# A nanobody against a Spirosoma redoxin domain

The surface covered by this nanobody comprised a helix, neighbouring strands and loops of a redoxin domain-containing protein from Spirosoma. It mixed leucine and isoleucine side chains with a glutamine and several arginines.

Target sequence: MNTECPISQQYVRMLSVLSRQYALSVRFVALFPSKTDTPRLIQAFGKDYGLTFPGRPDAGAKLARQLRARVTPEVVVLDTTGRIRYRGAIDDWYLALGKHRSDVTEPYLPNALNALIAGNEVTVRETEAVGCLIE

Starting nanobody: QVQLQESGGGLVQPGGSLRLSCAASGFDDSTITMRWYRQAPGEEREFVAFILTGDGYTNYADSVKGRFTISRDNGKNTLYLQMNSLKPEDTAVYFCVAMDFLNNDSWGQGTQVTVSS

Co-folded model of the target and the binder:
Amino acid sequence: MNTECPISQQYVRMLSVLSRQYALSVRFVALFPSKTDTPRLIQAFGKDYGLTFPGRPDAGAKLARQLRARVTPEVVVLDTTGRIRYRGAIDDWYLALGKHRSDVTEPYLPNALNALIAGNEVTVRETEAVGCLIE
Amino acid sequence: QVQLQESGGGLVQPGGSLRLSCAASGFDDSTITMRWYRQAPGEEREFVAFILTGDGYTNYADSVKGRFTISRDNGKNTLYLQMNSLKPEDTAVYFCVAMDFLNNDSWGQGTQVTVSS
């Protein structure tokens, strides 16, 4: 996530709802790879937009770069053994910067989480996220 | 290509401790996790622990939680497994594993740990 990214800002409520919905099964962490996102700014962002799960800086974008994350917001889902089970967009709401659908038609992240909780394979394992470029 | 070599295995009494090491070479930013797996005779390989190479986040199998600690040297290519309060059921060949961002695994050769009175 990036505190100054409009797409990151728009997704905070959805992610906070998902965080509570899956709280018994899934741990959510928000990583902020931007150099300008200090711990203080991240805390203020969390208060302003209603972030309900932990957020912290990703110093030097180290973890984002390792996971090949390109934009904010972008998600990576790891299972308990550390394998990547899903990466990409939260859903298909955004088509481009400044352009989104009226309704979500493909809820990629909820579908992946539901499959993993049920012990099933994730059918859509990778998507292209729309957001603000990292760096 | 990540290359991995385990060491530190051996024979130990129940309740004892061992520290496994894994020397790694060929690391780059594509290596996402380092992991320990183990395989007892006649059993399938079992997950033990992982560490994210980026920020040091760790997780453990329930069977070793509180007894085993996975760690890395800062800026070094060495993975450790500290094993305390060892039990006979911990007897296995222990493997060091590196995983890249495409979920491709590189495995070490393994080191034998035997817990016996």
């Amino acid at each position: 996530m990036n505190t100054e990214c409009p797409i990151s800002q728009q997704y905070v409520r959805m992610l906070s709802v998902l965080s509570r919905q899956y709280a018994l099964s899934v741990r959510f962490v928000a990583l902020f790879p931007s150099k300008t996102d200090t711990p203080r700014l991240i805390q203020a962002f969390g208060k302003d937009y209603g972030l309900t799960f932990p957020g912290r800086p990703d110093a030097g974008a180290k973890l984002a770069r390792q996971l090949r994350a390109r934009v904010t917001p972008e998600v990576v889902v790891l299972d308990t053994t550390g394998r990547i089970r899903y990466r990409g967009a939260i859903d298909d709401w955004y088509l481009a910067l400044g352009k989104h659908r009226s309704d979500v038609t493909e809820p990629y992240l909820p579908n992946a989480l539901n499959a993993l909780i049920a012990g099933n394979e994730v059918t859509v394992r990778e998507t292209e996220a729309v957001g603000c470029l990292i760096e | 290509q990540v290359q991995l070599q385990e060491s530190g295995g051996g024979l130990v009494q129940p309740g004892g401790s061992l520290r496994l090491s894994c020397a790694a070479s060929g690391f780059d930013d594509s290596t996402i996790t380092m992991r320990w797996y183990r395989q007892a005779p006649g059993e399938e390989r079992e997950f033990v622990a992982f560490i994210l190479t980026g920020d040091g986040y760790t997780n453990y199998a329930d069977s070793v939680k509180g007894r085993f600690t996975i760690s890395r040297d800062n800026g070094k290519n060495t993975l450790y497994l500290q094993m305390n309060s060892l039990k006979p059921e911990d007897t296995a060949v222990y493997f060091c594993v590196a995983m890249d961002f495409l979920n491709n695994d590189s495995w070490g050769q393994g080191t034998q740990v035997t817990v016996s009175s």

All structures were computed, and each effect on binding was a judgement of the modelled interface, not a measurement. Numbering runs sequentially along each chain, without an antibody scheme. Every change was made in the binder, on the best design so far, called the baseline.

## D55L and M99Y

After D55L and M99Y, the binder showed about the same predicted affinity as the baseline, which was retained. In CDR2, L55 traded a salt bridge with target R56 for wider packing on target L31, R56 and L63. In CDR3, Y99 gained a hydrogen bond to the target's I84 backbone while binder N103 lost one, so gains and losses may have cancelled.

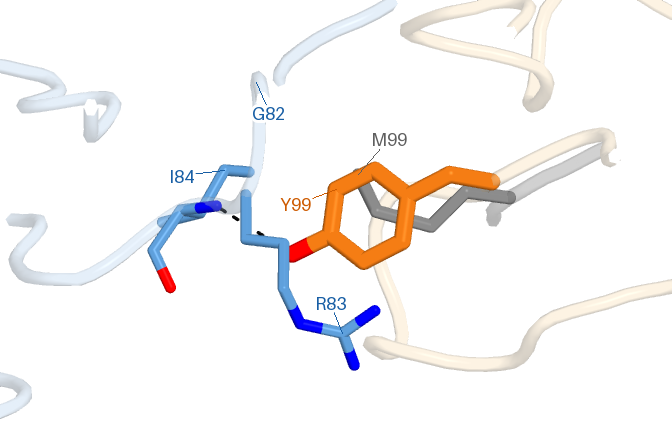
M99Y beside target G82, R83 and I84, with the old side chain gray, the new one orange and target residues blue. Dashes in these pictures mark polar contacts in a single prediction; only those that persist from model to model count as bonds in the text.

## D55R, N59R, F101W and N103L

Once D55R, N59R, F101W and N103L were introduced, the modelled interaction weakened sharply, leaving no reliable pose. R55 put a positive charge where aspartate had paired with target R56, and L103 could not supply asparagine's side-chain hydrogen bonding. Either might have contributed.

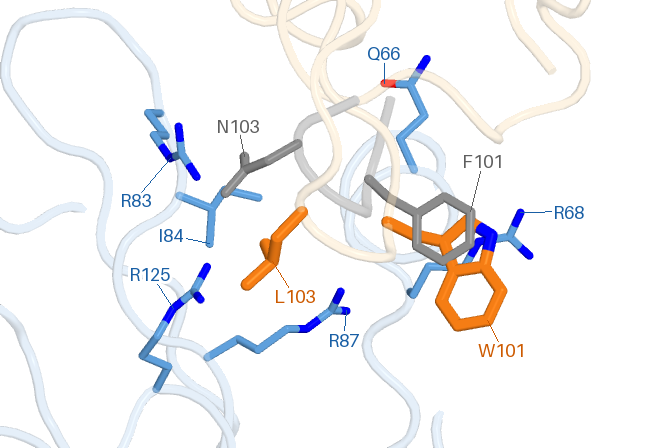
F101W and N103L near target R68, R83, I84 and R87.

## T33L and D55L

Against the baseline, T33L with D55L raised predicted affinity, and both were carried forward. L33, in CDR1, lay against target G82 as threonine had, while L55 exchanged the salt bridge for packing on target R56 and L63. Binder R35 gained hydrogen bonds to the target backbone at T81 and G82. Glycine leaves room for a larger neighbour, which may have suited L33, although D55L's share remained unknown.

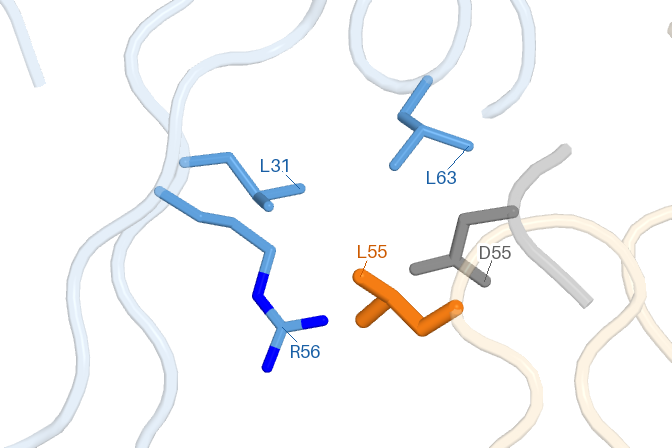
D55L beside target L31, R56 and L63.

## D29S, L55D and Y57R

After D29S, L55D and Y57R, predicted affinity fell steeply, and the binder could not be placed with confidence. Y57 had rested on target R27 and V29, so arginine there risked repulsion. Aspartate at 55 had been compatible with the starting pose and seemed an unlikely sole cause.

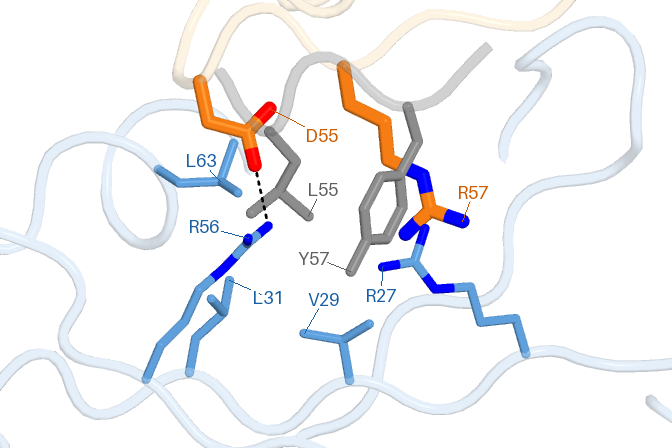
Y57R and L55D near target R27, V29, R56 and L63.

## I32H and R35Y

With I32H and R35Y in place, the computed interaction became far weaker and its geometry uncertain. I32 had nestled against target Q66, L67 and I84, a largely nonpolar setting that may have disfavored histidine. The mutant also removed the arginine that bonded to the target's T81 and G82 backbone.

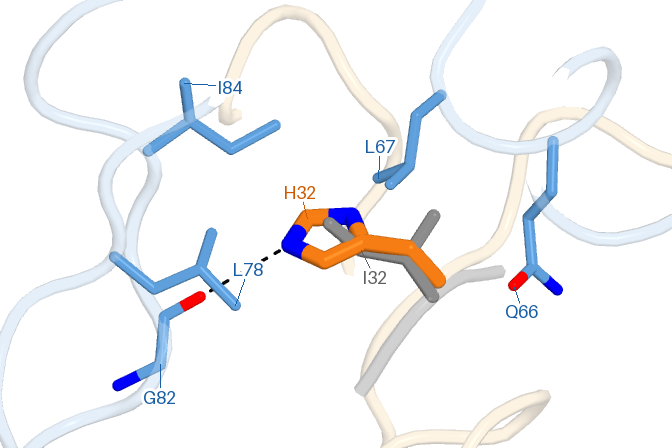
I32H near target Q66, L67 and I84.

## T31I, Y57G and F101Y

Together, T31I, Y57G and F101Y raised predicted affinity and formed the next baseline. I31 kept the backbone hydrogen bond to target Q66, and Y101 kept phenylalanine's contacts with target R68 and R87. G57 gave up the packing on target R27 and V29, and binder L52 slipped from target L78. These contacts did not explain the gain.

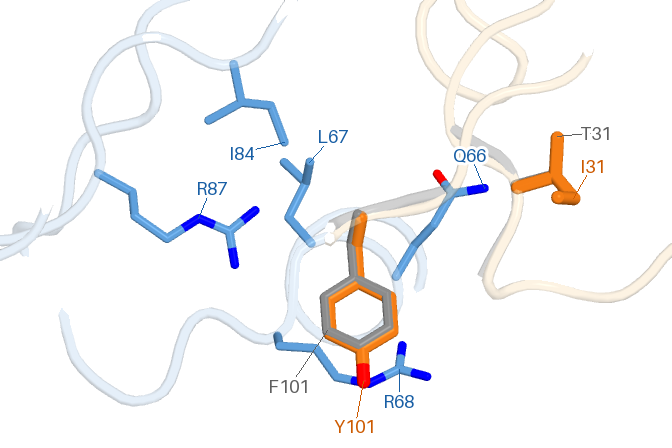
F101Y and T31I near target Q66, R68 and R87.

## I32F, L52I, G54S and L102R

After I32F, L52I, G54S and L102R, the binder showed a predicted gain in affinity, and all were kept. F32 retained target Q66, L67 and I84 and reached L63 and L78 as well. I52 packed on those same leucines, which its predecessor had largely missed. S54 hydrogen-bonded to target Q66 as binder T53 ceased to, while position 102 still made no lasting contact. Fuller coverage of the hydrophobic patch was a plausible cause, though no change was tested alone.

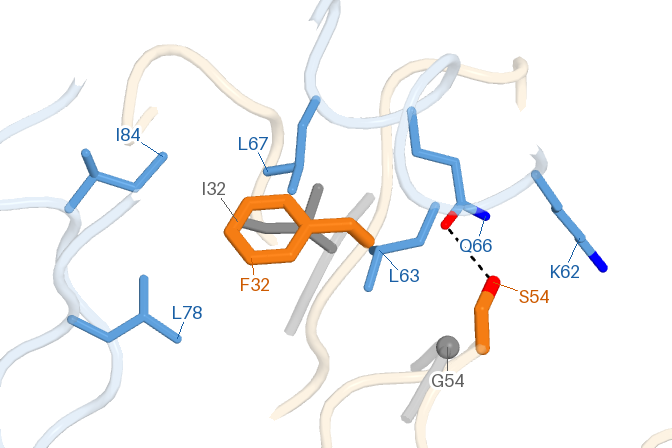
I32F and G54S near target L63, Q66, L67, L78 and I84.

## D29I, F32P, I52L and S54G

Once D29I, F32P, I52L and S54G were introduced, the modelled interaction weakened greatly. I29 lost the salt bridge to target R68, and G54 the hydrogen bond to target Q66. P32 reached only target Q66 and L67, while L52 merely grazed target L63 and L78. Polar anchoring and hydrophobic cover thus declined together.

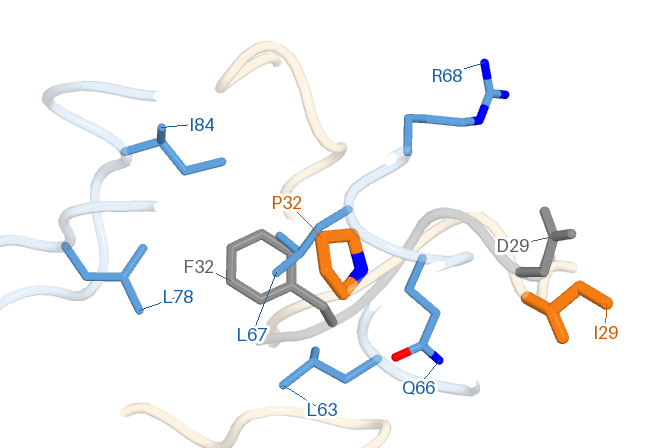
F32P and D29I near target L63, L67, R68 and L78.

## I31T, L33I and I52F

Relative to the baseline, I31T, L33I and I52F lowered predicted affinity. Positions 31 and 33 kept their contacts, but F52 held target L78 without L63, and binder T58 lost its backbone bond to target R27. The flat ring may have fitted between the leucines less well than isoleucine.

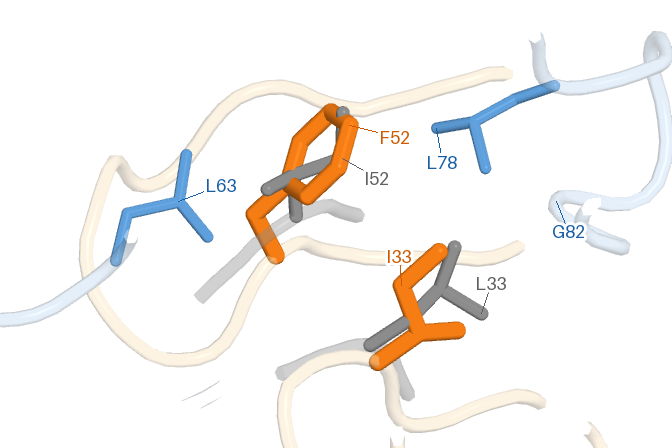
L33I and I52F near target L63, L78 and G82.

## F32D, R35D and Y101W

After F32D, R35D and Y101W, the binder showed a large predicted loss in affinity and adopted a different pose. D32 made no steady contact, D35 paired with target R56, and W101 moved from target L67 and R68 to L24 and R27. The cost of burying a carboxylate in the hydrophobic patch may have driven the shift.

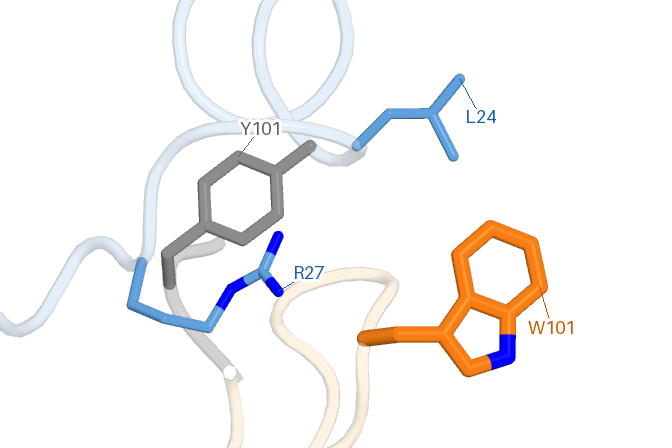
Y101W near target L24 and R27, with the baseline binder superimposed on the mutant.

## S30Y, I52F, N59Y and Y101H

With S30Y, I52F, N59Y and Y101H introduced, the computed interaction weakened markedly. Y30 engaged target R68, but binder D29 lost its backbone bond to that residue. Y59 bonded to target R27 instead of the T80 backbone, F52 again missed target L63, and H101 preserved tyrosine's packing. The new contacts apparently did not compensate for those displaced.

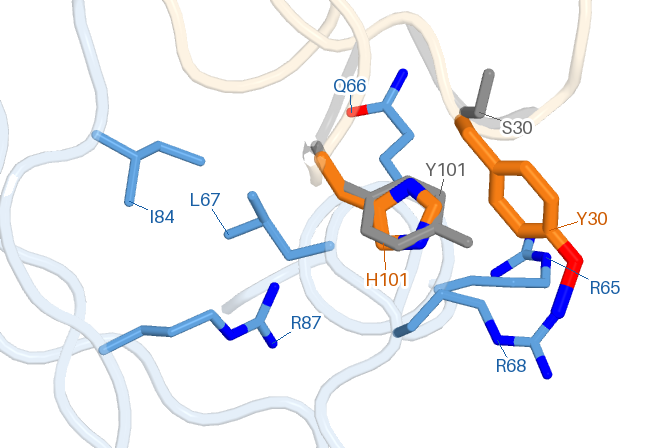
Y101H and S30Y near target L67, R68 and R87.

## S30M, F32Y, L55F and D105Y

The combination of S30M, F32Y, L55F and D105Y greatly lowered predicted affinity and yielded no dependable pose. Y32 brought a hydroxyl to a position surrounded by nonpolar target residues, and Y105 removed the charge paired with target R83. Neither suspect was isolated.

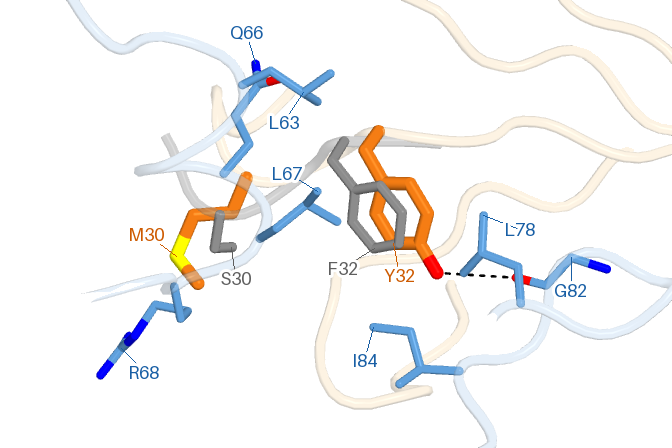
F32Y and S30M near target L63, L67, R68 and L78.

## R35F, I52L and Y101Q

After R35F, I52L and Y101Q, predicted affinity dropped far below the baseline, with no trustworthy pose. Phenylalanine could not replace arginine's hydrogen bond to the target's T81 backbone, and glutamine lacked the ring that had lain on target L67 and R68. Both losses may have mattered.

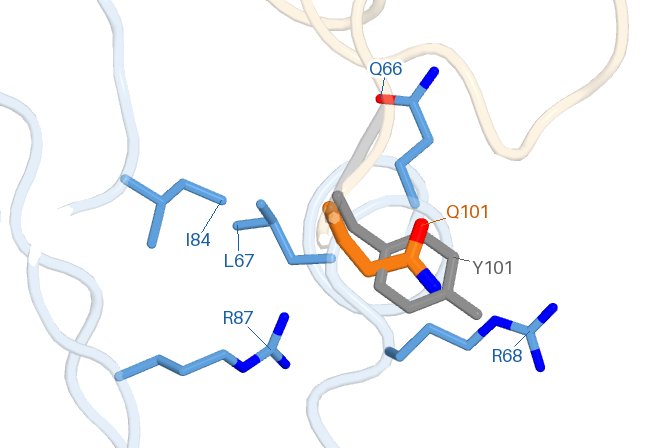
Y101Q near target L67, R68 and R87.

## D29T, S54T and N59R

Once D29T, S54T and N59R were introduced, the modelled interaction weakened. T54 kept the bond to target Q66 and added packing on target K62 and L63. However, T29 forfeited the salt bridge to target R68, and R59, though still bonded to the target's T80 backbone, approached target R27. Poorer charge matching probably outweighed the added packing.

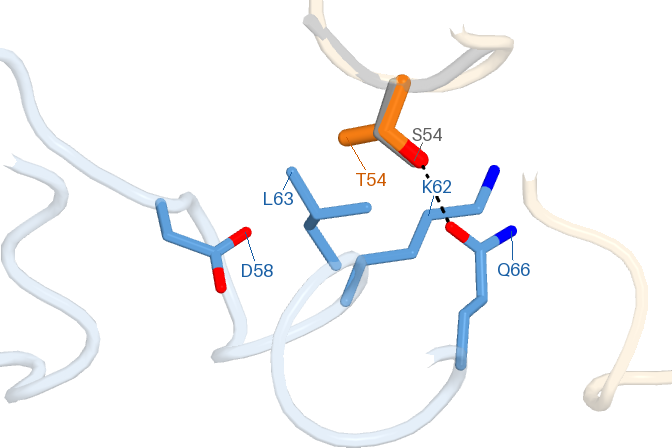
S54T beside target K62, L63 and Q66.

## D29G and I52N

Against the baseline, D29G with I52N lowered predicted affinity substantially. G29 lost both the salt bridge and the backbone bond to target R68. Polar N52 left target L78 and scarcely reached L63. Each change removed a chemically well-matched contact, so their shares could not be separated.

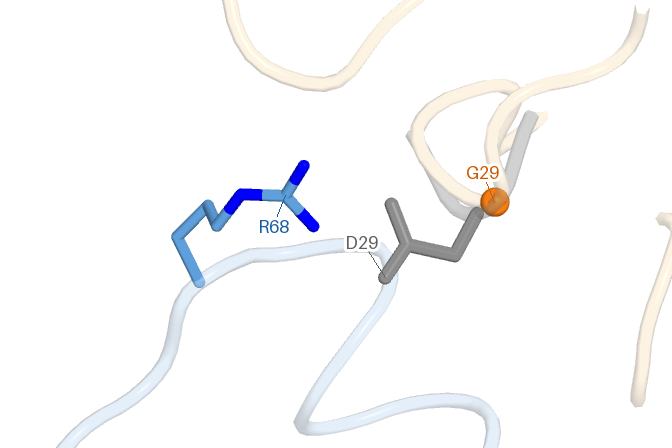
D29G beside target R68.

## F32L and L55G

After F32L and L55G, the binder showed a predicted loss in affinity. L32 retained target L67 and I84 but no longer reached L63, Q66 or L78, and G55 lost its packing and backbone bond with target R56. Hydrophobic character at 32 was apparently not enough to preserve the contacts without sufficient reach.

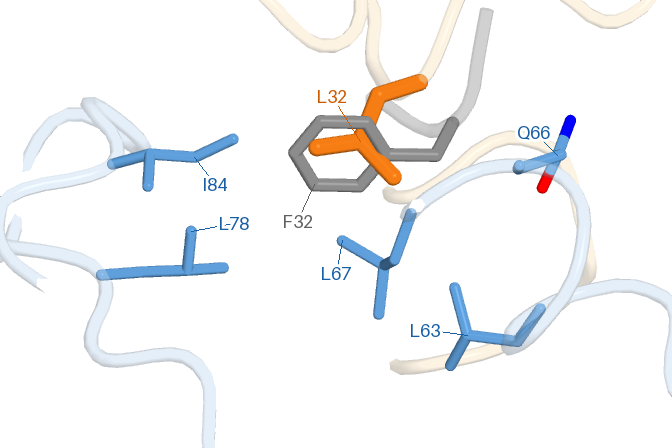
F32L near target L63, Q66, L67, L78 and I84.

## L33F and T58S

With L33F and T58S in place, the computed interaction weakened severely. F33 still touched target G82, but S58 lost the backbone bond to target R27, and binder D29 switched its salt bridge from target R68 to R65. The larger ring may have nudged the binder aside, although the contacts hardly accounted for so large a loss.

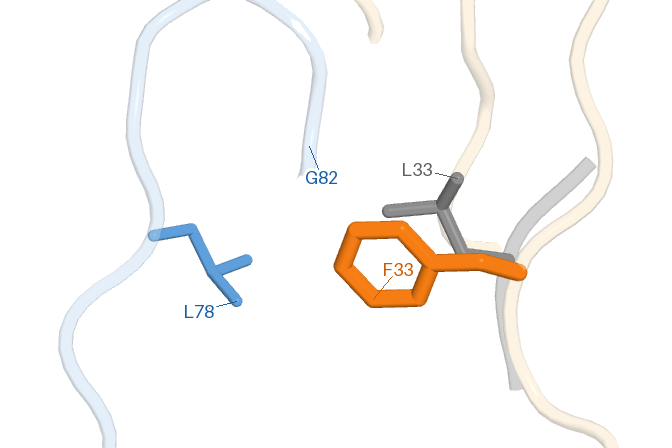
L33F beside target L78 and G82.

## D29Y, L33N, R35N and F50T

Together, D29Y, L33N, R35N and F50T sharply lowered predicted affinity. Both asparagines hydrogen-bonded to the backbone of the target's T81–G82 loop. Yet Y29 abandoned target R68, and T50 touched only target T81 where phenylalanine had spanned T80 to G82. Extra hydrogen bonding seemingly could not replace the lost salt bridge and aromatic cover.

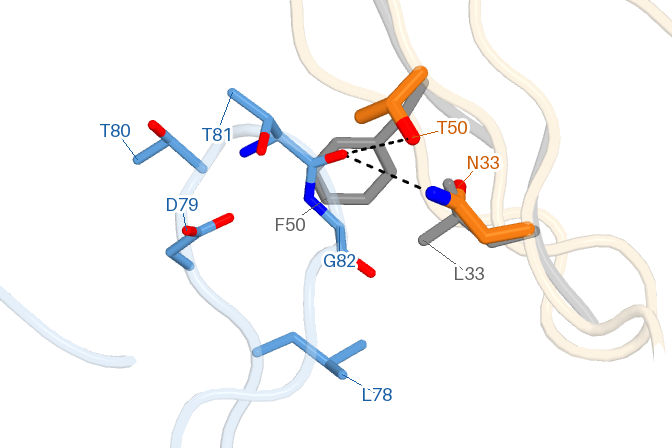
F50T and L33N beside target T80, T81 and G82.

## What the target asked of a binder

The best design carried T31I, I32F, T33L, L52I, G54S, D55L, Y57G, F101Y and L102R. Its interface was confidently modelled, and its predicted affinity was far above that of the start.

Final nanobody: QVQLQESGGGLVQPGGSLRLSCAASGFDDSIFLMRWYRQAPGEEREFVAFIITSLGGTNYADSVKGRFTISRDNGKNTLYLQMNSLKPEDTAVYFCVAMDYRNNDSWGQGTQVTVSS

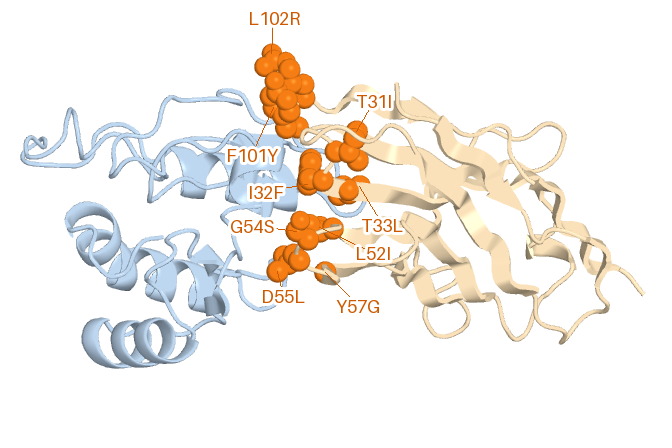
The whole final complex, with the target pale blue, the binder pale orange and side chains differing from the start as orange spheres.

The predictions favored well-fitted nonpolar side chains over target L63, L67, L78 and I84, chiefly phenylalanine at binder position 32 and isoleucine at 52. Binder L33, F47 and F50 covered the target's T80–G82 loop, L55 lay on target R56, and Y101 on target L67 and R68.

Around this core, the favored design paired binder D29 and D105 with target R68 and R83. Small polar S54 bonded to target Q66, while binder R35, N59 and N103 bonded to the target's loop backbone.

The predictions disfavored mutants with polar or smaller replacements for F32, any substitute tried for I52, D29 or R35, or new arginines close to the target's own. Because changes always came in groups, these preferences remained inferences about individual positions.